The surface this binder covers runs along one helix of the target, rich in leucine, alanine and serine, and spills onto a neighbouring loop and a polar rim bearing arginines. The target is a PTS EIIA type-2 domain-containing protein from Candidatus Wallbacteria, and the binder is an 80-residue minibinder.

Target sequence: MPSIAQLLNPSLVALNVRAAEKNGAISFLCDLISQNNKCDPEPLYTTIMNRESLQSTAVGHGVAIPHARCDVTDFIVAAAVSEKGMDFSSIDKQPVNLVFLIISPKNETSRYLQMLSQIAALLSSEKNRQELISAKTPEEFIEIVKRNERR

Starting binder: NLDKEAKYLLRYLIVRAERRGDPGEDGEKKAIEAIIKGIKEFAEFFENKEELIERALEFLKELFGEEEVEEAEEKLKEEQ

Co-folded model of the target and the binder:
């Protein structure tokens, strides 16, 4: 199973995202995935937004982990950083600076939970969040993930 | 068995629930209730959903205490 850092590549990491709220941020990330994976972004966007409408995936401390199970063959992870922050309707009412979007194949439930757990653990550290938000290049962002994702 | 899946799910749900916590006992009770709801939500992805729920609740009791988790379970039943 590829690690979080191996699933990310520089074209799937967006620094300085200008989206003001979750719809725009998720749409932007789906477009990145479409360009990188040569796929239609609309089913990805629709499925993720349907899941988000049930309960916001903004988990506090400036982090959101939008996620869905889609008709894909492999896991896809994309990330976005906004220094200003985005409105994800977080229950703690804090803006979201860091978004990890996860798309899972439908028949990979155990690995789906493992991926959610690994990203949540990575982002539970204030040090990790601060380093990721401050990354200057997608390559630096991915190196921070690689260095800290252990397990 | 579903031990590793339950532990993965709990780690995610605990992080998800932390933003609900006001300081003190009421925050912890609300967090435990939210985690239990999340266990049931994600259990729907499993054919063995009763086993996932059982394993996840066992681990949750180890983390937060049996009495606290049972109190939250009873409160959620009363809200139905």
């Amino acid at each position: 199973m590829p690690s979080i850092a191996q699933l990310l590549n520089p074209s799937l990491v967006a620094l300085n995202v200008r989206a003001a709220e979750k719809n725009g941020a998720i749409s932007f990330l789906c477009d990145l995935i479409s360009q990188n994976n040569k796929c239609d972004p609309e089913p990805l966007y629709t499925t993720i937004m349907n899941r988000e409408s049930l309960q916001s995936t903004a988990v506090g401390h400036g982090v959101a982990i939008p996620h869905a199970r889609c008709d894909v063959t492999d896991f896809i992870v994309a990330a976005a950083v906004s220094e200003k922050g985005m409105d994800f309707s977080s229950i703690d009412k804090q803006p979201v600076n860091l978004v990890f979007l996860i798309i899972s194949p439908k028949n990979e439930t155990s690995r789906y939970l493992q991926m959610l757990s690994q990203i949540a653990a990575l982002l539970s550290s204030e040090k990790n969040r601060q380093e990721l938000i401050s990354a200057k290049t997608p390559e630096e962002f991915i190196e921070i993930v690689k260095r800290n994702e252990r397990r | 068995n579903l031990d590793k899946e339950a532990k993965y799910l709990l780690r995610y749900l605990i992080v998800r629930a932390e933003r609900r916590g006001d300081p003190g006992e009421d925050g912890e009770k609300k967090a435990i209730e939210a985690i239990i709801k999340g266990i049931k939500e994600f259990a729907e992805f499993f054919e063995n959903k009763e086993e996932l729920i059982e394993r996840a609740l066992e681990f949750l009791k180890e983390l937060f205490g049996e009495e606290e988790v049972e109190e939250a379970e009873e409160k959620l039943k009363e809200e139905q």

Every structure and every change in binding described here is computed, and none is measured at the bench.

At the start, the binder's first helix lays Tyr8, Leu9, Tyr12 and Val15 along the target helix from Leu113 to Ala120, while its Arg16 and Arg19 reach the target loop around Val59. The second helix and the loop after it contribute Glu41, Phe42, Phe45 and Phe46.

Grafting Arg19Met and Arg20Leu onto the starting design improves its predicted grip on the target. Arg19 gives up a hydrogen bond to the backbone of target Ala58, and the methionine settles against Val59, His61, Val63 and Ser124, its own backbone bonding to His61. Where Arg20 only grazes the target, leucine meets Val59, Gly60, Ile91 and Asp92. This partly greasy patch probably prefers nonpolar partners, though the credit cannot be divided. Both swaps enter the running best.

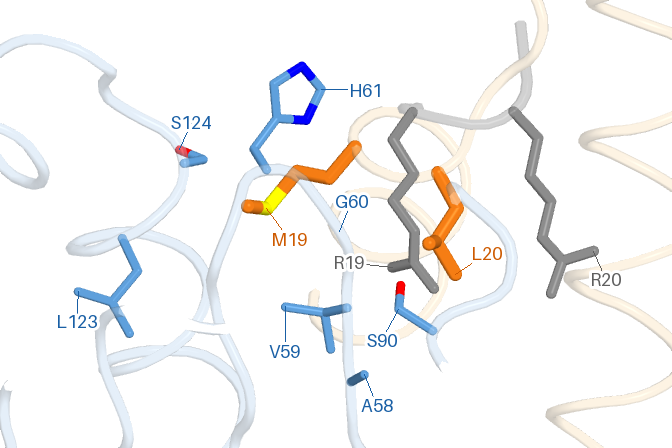
Arg19Met and Arg20Leu, with the old binder laid onto the new pose, old side chains gray, new ones orange, and target residues including Val59, His61 and Ser124 blue. In every panel, a dashed line is a polar contact in that particular model; the text counts only contacts that most of the models share.

Basically, Phe46Trp pushes predicted binding downward. Phe46 lies among target Arg69, Thr109, Tyr112 and Leu113. The larger ring may not fit there, but the variant cannot be placed reliably on the target, so that remains a guess. Phenylalanine stays.

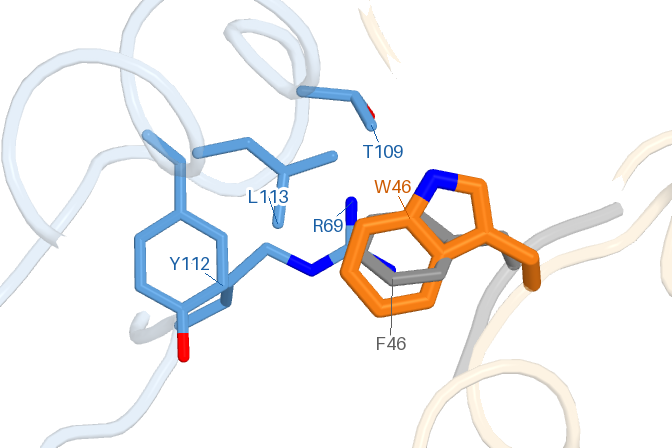
Phe46Trp beside target Arg69, Thr109, Tyr112 and Leu113.

Leu20Glu weakens modelled binding to the target. The glutamate still touches target Val59 and adds a hydrogen bond between their backbones, but leaves Gly60, Ile91 and Asp92. A carboxylate is presumably a poor cover for an isoleucine with an aspartate next door, and the swap is dropped.

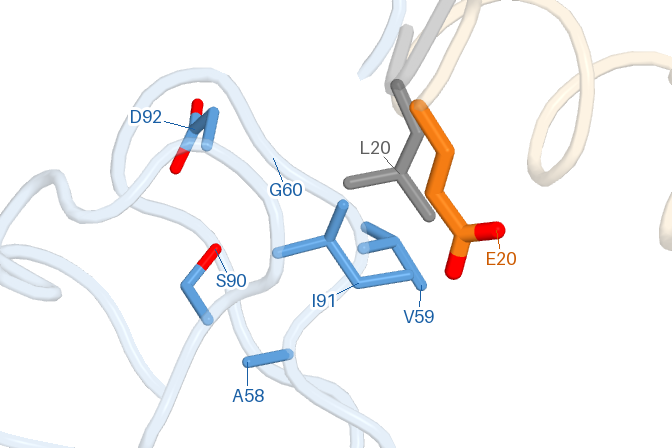
Leu20Glu near target Val59, Gly60, Ile91 and Asp92.

With Glu41Ala and Phe45Glu, both in the second helix, affinity for the target is expected to increase. Position 41 exchanges contact with target Gln55 for Leu54. Phe45, by now resting on target Arg51 and Leu54, gives way to a glutamate that forms a salt bridge with Arg51 and a hydrogen bond with Tyr112. An acid plausibly suits this basic rim, although the alanine may contribute too. The pair carries forward.

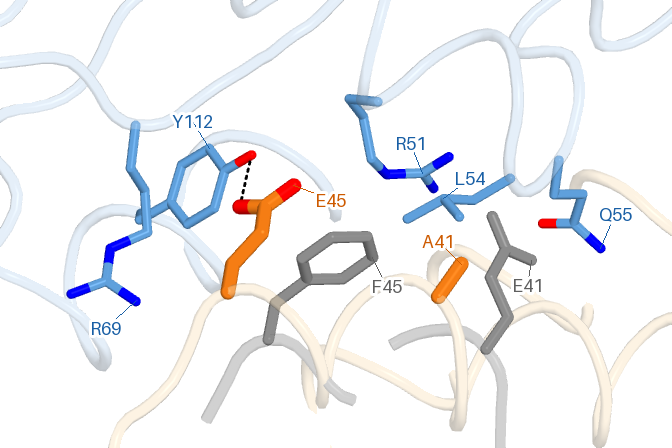
Glu41Ala and Phe45Glu with target Arg51, Leu54, Gln55, Arg69 and Tyr112.

If Arg16Leu is made, the binder is predicted to bind the target worse. Arg16 stretches from the first helix across target Gln55 and Val59 to hydrogen-bond with the backbone of Ser56. Leucine retains only Val59 and has no side-chain donor, which likely explains the loss. Arginine stays.

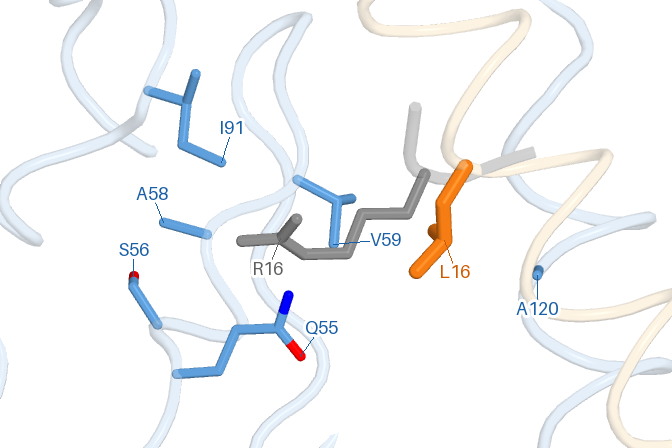
Arg16Leu facing target Gln55, Ser56 and Val59.

Consider Ala34Ser, in the second helix. Relative to the running best, computed affinity is raised. Either residue bonds to target Gln55 through its backbone, so the local contacts do not explain the gain. Farther off, binder Arg11 picks up a hydrogen bond to target Ser117, perhaps through a small shift in seating. The serine is kept.

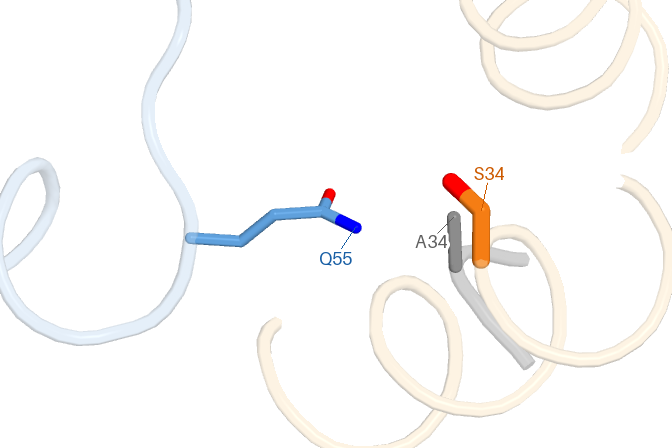
Ala34Ser next to target Gln55.

Grafting Glu5Asp and Arg16Glu onto the running best greatly loosens its predicted grip. Early in the first helix, Asp5 hydrogen-bonds to target Ser110 but no longer reaches Thr109. Glu16 loses target Gln55 and the Ser56 backbone bond, as leucine does. I suspect the charge reversal, though this round does not separate the swaps. Neither is kept.

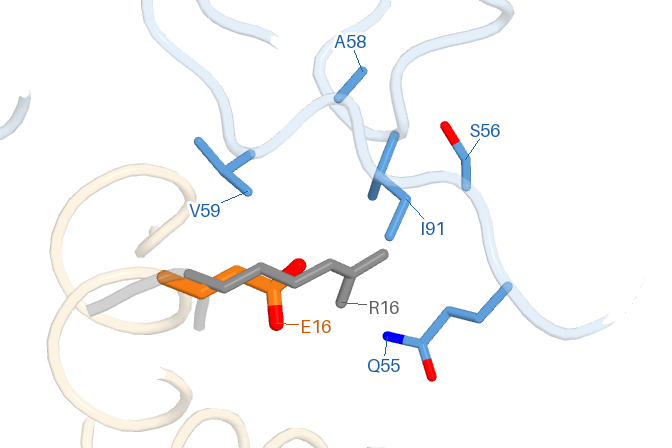
Arg16Glu with target Gln55, Ser56 and Val59.

Together, Tyr8Asn and Phe46Val push modelled binding downward. Asn8 touches the same target residues as the tyrosine, Leu113, Gln114 and Ser117, albeit with a smaller side chain. Val46 holds on to target Thr109 but loses Arg69, Tyr112 and Leu113. Removing either ring could cost buried surface, and both rings remain in the running best.

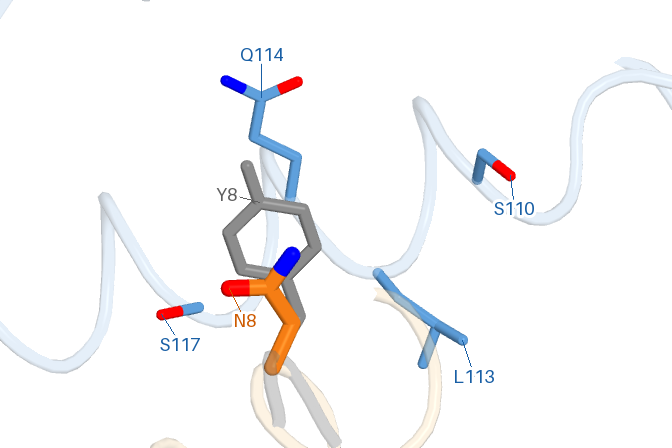
Tyr8Asn against target Ser110, Leu113, Gln114 and Ser117.

Tyr8Leu with Leu20Val sharply weakens predicted binding. Leu8 meets target Ser110 and Leu113, abandoning Gln114 and Ser117, while the shorter Val20 keeps target Val59 and Ile91 but misses Gly60 and Asp92. Both replacements are hydrophobic, which suggests that reach and shape also matter at one or both sites. The pair is discarded.

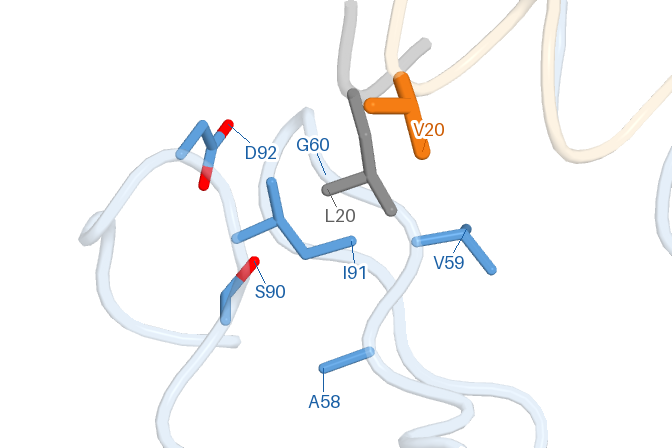
Leu20Val beside target Val59, Gly60, Ile91 and Asp92.

In the event of Val15Ile, affinity is expected to increase. This first-helix valine touches target Ala120, and isoleucine, one carbon larger, spans both Ala120 and Ala121. The small alanines seem to leave room for extra nonpolar bulk. The gain comes despite binder Arg11 losing its bond to target Ser117, and Ile15 joins the running best.

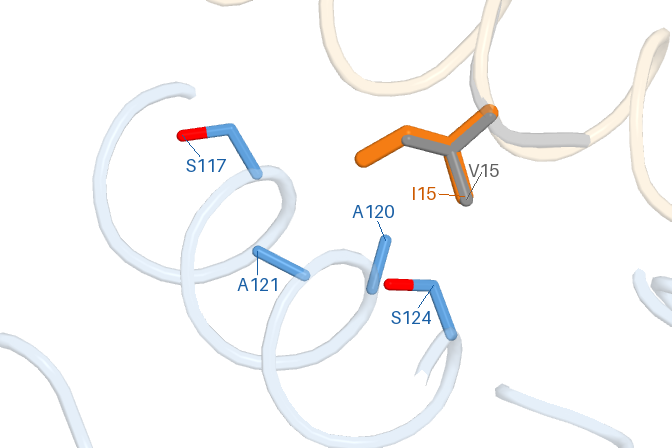
Val15Ile over target Ser117, Ala120, Ala121 and Ser124.

If Leu20Asn and Phe46Asn are made, the binder is expected to bind worse. Asn20 hydrogen-bonds to the target backbone at Ala58, Val59 and Gly60 but lets go of Ile91 and Asp92. Asn46 replaces all the ring's packing with a bond to target Thr109. Amides must shed water to make such bonds, and here they apparently fail to repay the lost packing. Neither swap survives.

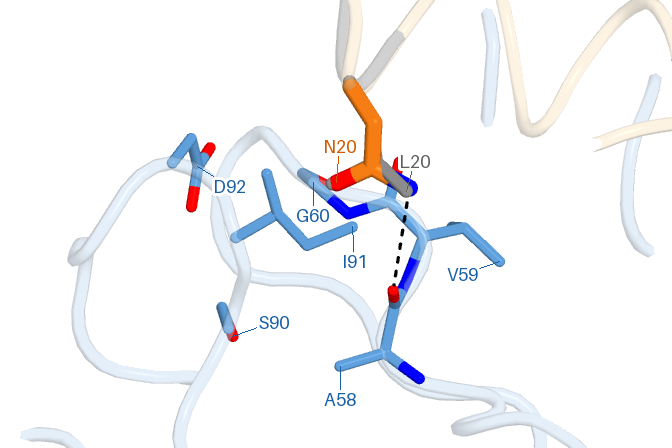
Leu20Asn alongside target Ala58, Val59, Gly60 and Ile91.

Consider Tyr12Leu with Glu45Asp. Relative to the running best, predicted affinity is lowered a great deal. Tyr12 spans target Val59, His67 and Leu116, whereas leucine reaches only Leu116 and Ser117. Asp45 keeps the charge but loses the salt bridge to target Arg51 and the hydrogen bond to Tyr112. Both side chains look too short for these partners, and either could be responsible. Both are set aside.

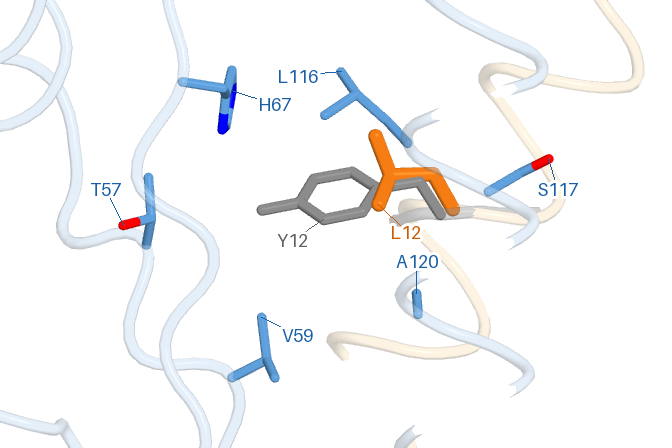
Tyr12Leu among target Val59, His67, Leu116 and Ser117.

Grafting Phe42Glu onto the running best improves its modelled grip. The second-helix phenylalanine nestles against target His67, Tyr112, Leu113 and Leu116. Glutamate instead hydrogen-bonds to His67 and Tyr112 and takes over the salt bridge to target Arg51 from binder Glu45. The site looks hydrophobic, yet it appears to have polar groups well placed to receive a carboxylate. Glu42 carries forward.

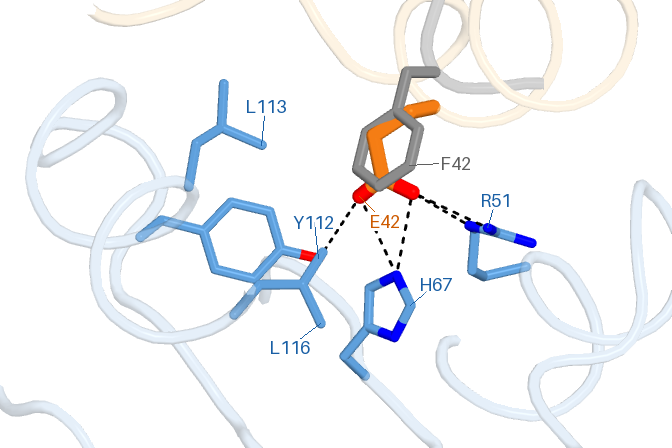
Phe42Glu with target Arg51, His67, Tyr112, Leu113 and Leu116.

Basically, Asp22Ser moves predicted binding neither up nor down. This binder loop position makes no lasting contact with the target as either residue, so a similar result is unsurprising. The running best keeps its aspartate.

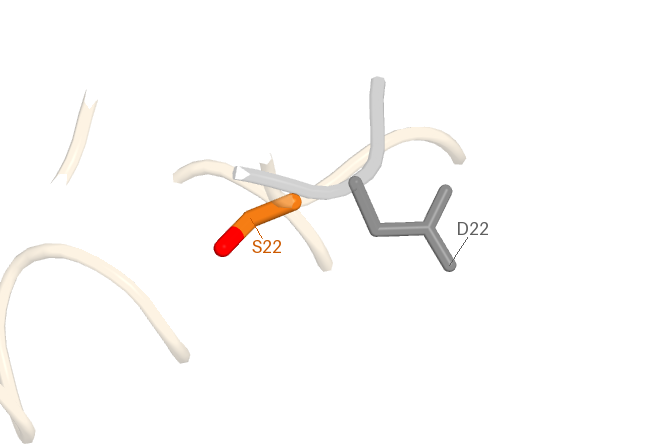
Asp22Ser, with no target residue near enough to draw.

Arg16Asn greatly weakens computed binding to the target. Asparagine keeps target Val59 but loses Gln55 and the Ser56 backbone bond, and binder Tyr12 and Leu20 also surrender contacts with the target's loops. An amide can donate hydrogen bonds, so arginine's length or charge is probably what is missing. The swap is rejected.

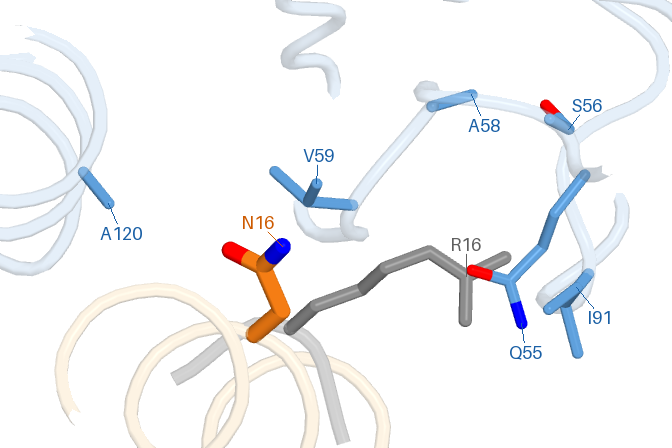
Arg16Asn opposite target Gln55, Ser56 and Val59.

With Glu5Met and Arg16Asn together, affinity is expected to decrease. Met5 covers target Thr109, Ser110 and Leu113 as glutamate does, minus the hydrogen bond that Glu5 now makes to Ser110. Asn16 again holds only target Val59. The drop is milder than with Arg16Asn alone, so methionine may compensate in part, but neither swap is kept.

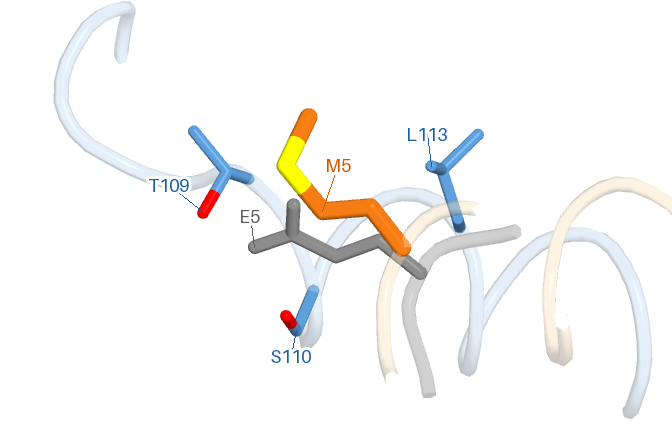
Glu5Met beside target Thr109, Ser110 and Leu113.

If Arg16Asn is paired with Phe46Met, the binder is predicted to bind worse. Methionine preserves the ring's contacts with target Arg69, Thr109, Tyr112 and Leu113, while Asn16 once more lacks the bond to target Ser56. This loss too is smaller than for Arg16Asn alone, for no reason obvious in the contacts. Methionine may be tolerable here, but the running best is unchanged.

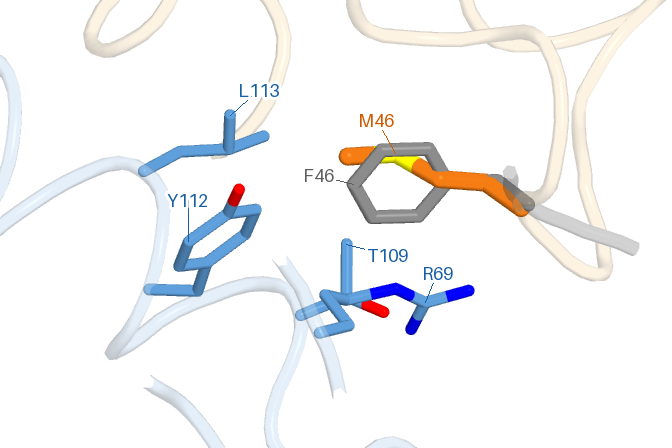
Phe46Met among target Arg69, Thr109, Tyr112 and Leu113.

Consider Tyr12Phe, which removes just a hydroxyl. Relative to the running best, modelled affinity is lowered. The ring keeps target His67 and Leu116 but trades Val59 for Ser117 and Ala120, and binder Glu42 loses its bond to target Tyr112. The hydroxyl may help seat the ring, although it shows no hydrogen bond to the target. Tyrosine stays.

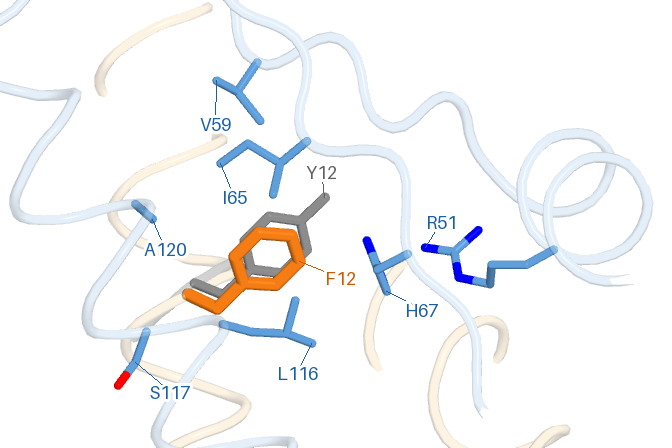
Tyr12Phe with target Val59, His67, Leu116, Ser117 and Ala120.

Grafting Leu20Asp onto the running best loosens its predicted grip. Aspartate retains target Ile91, loses Val59 and Gly60, and brings its negative charge close to target Asp92. Repulsion and poorer packing probably both count against it, and leucine stays.

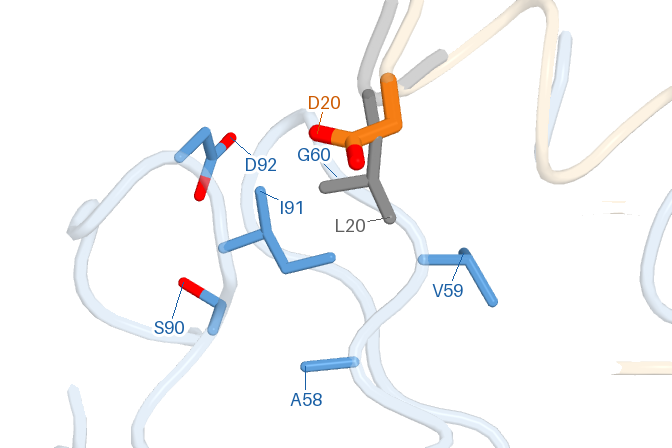
Leu20Asp near target Val59, Gly60, Ile91 and Asp92.

The best design overall is the one that emerges from the Phe42Glu round, carrying Val15Ile, Arg19Met, Arg20Leu, Ala34Ser, Glu41Ala, Phe42Glu and Phe45Glu. It is predicted to bind far better than the start, and its interface is modelled with confidence.

Final binder: NLDKEAKYLLRYLIIRAEMLGDPGEDGEKKAIESIIKGIKAEAEEFENKEELIERALEFLKELFGEEEVEEAEEKLKEEQ

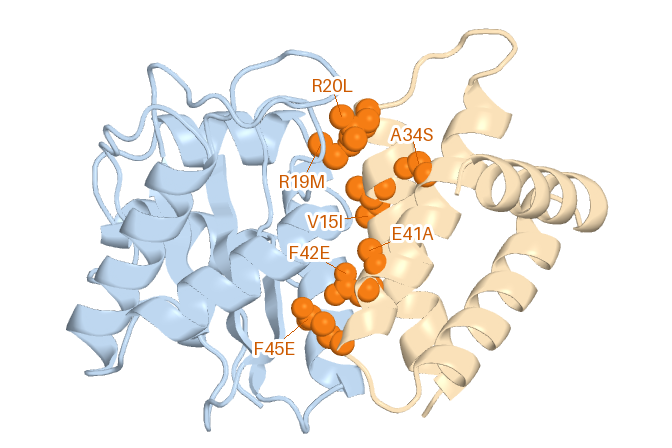
The whole final complex, with the target pale blue, the binder pale orange and side chains that differ from the start as orange spheres.

On the binder's first helix, the predictions favor side chains that cover the target's nonpolar patches: Ile15 over target Ala120 and Ala121, and Met19 with Leu20 on the target loops around Val59 and Ile91. They also favor tyrosine at 12, linking target Val59, His67 and Leu116, and arginine at 16, long enough to bond to the backbone of target Ser56. Binder Glu5, Tyr8 and Phe46 gather around target Leu113, though the first two are only ever changed alongside other swaps. On the second helix the preference turns polar, with glutamate at 42 engaging target Arg51, His67 and Tyr112. Binder Ala41 and Glu45 are favored as a pair, and Ser34 for less evident reasons.

The predictions argue against an acid at binder position 20, tryptophan at 46, removing the hydroxyl at 12 and shortening the side chain at 16. With less certainty, since the swaps come in pairs, they also disfavor valine or asparagine at 20 and 46. Trading packing for hydrogen bonds appears to pay where the target offers a complementary charge and several polar partners together, as it does around Arg51.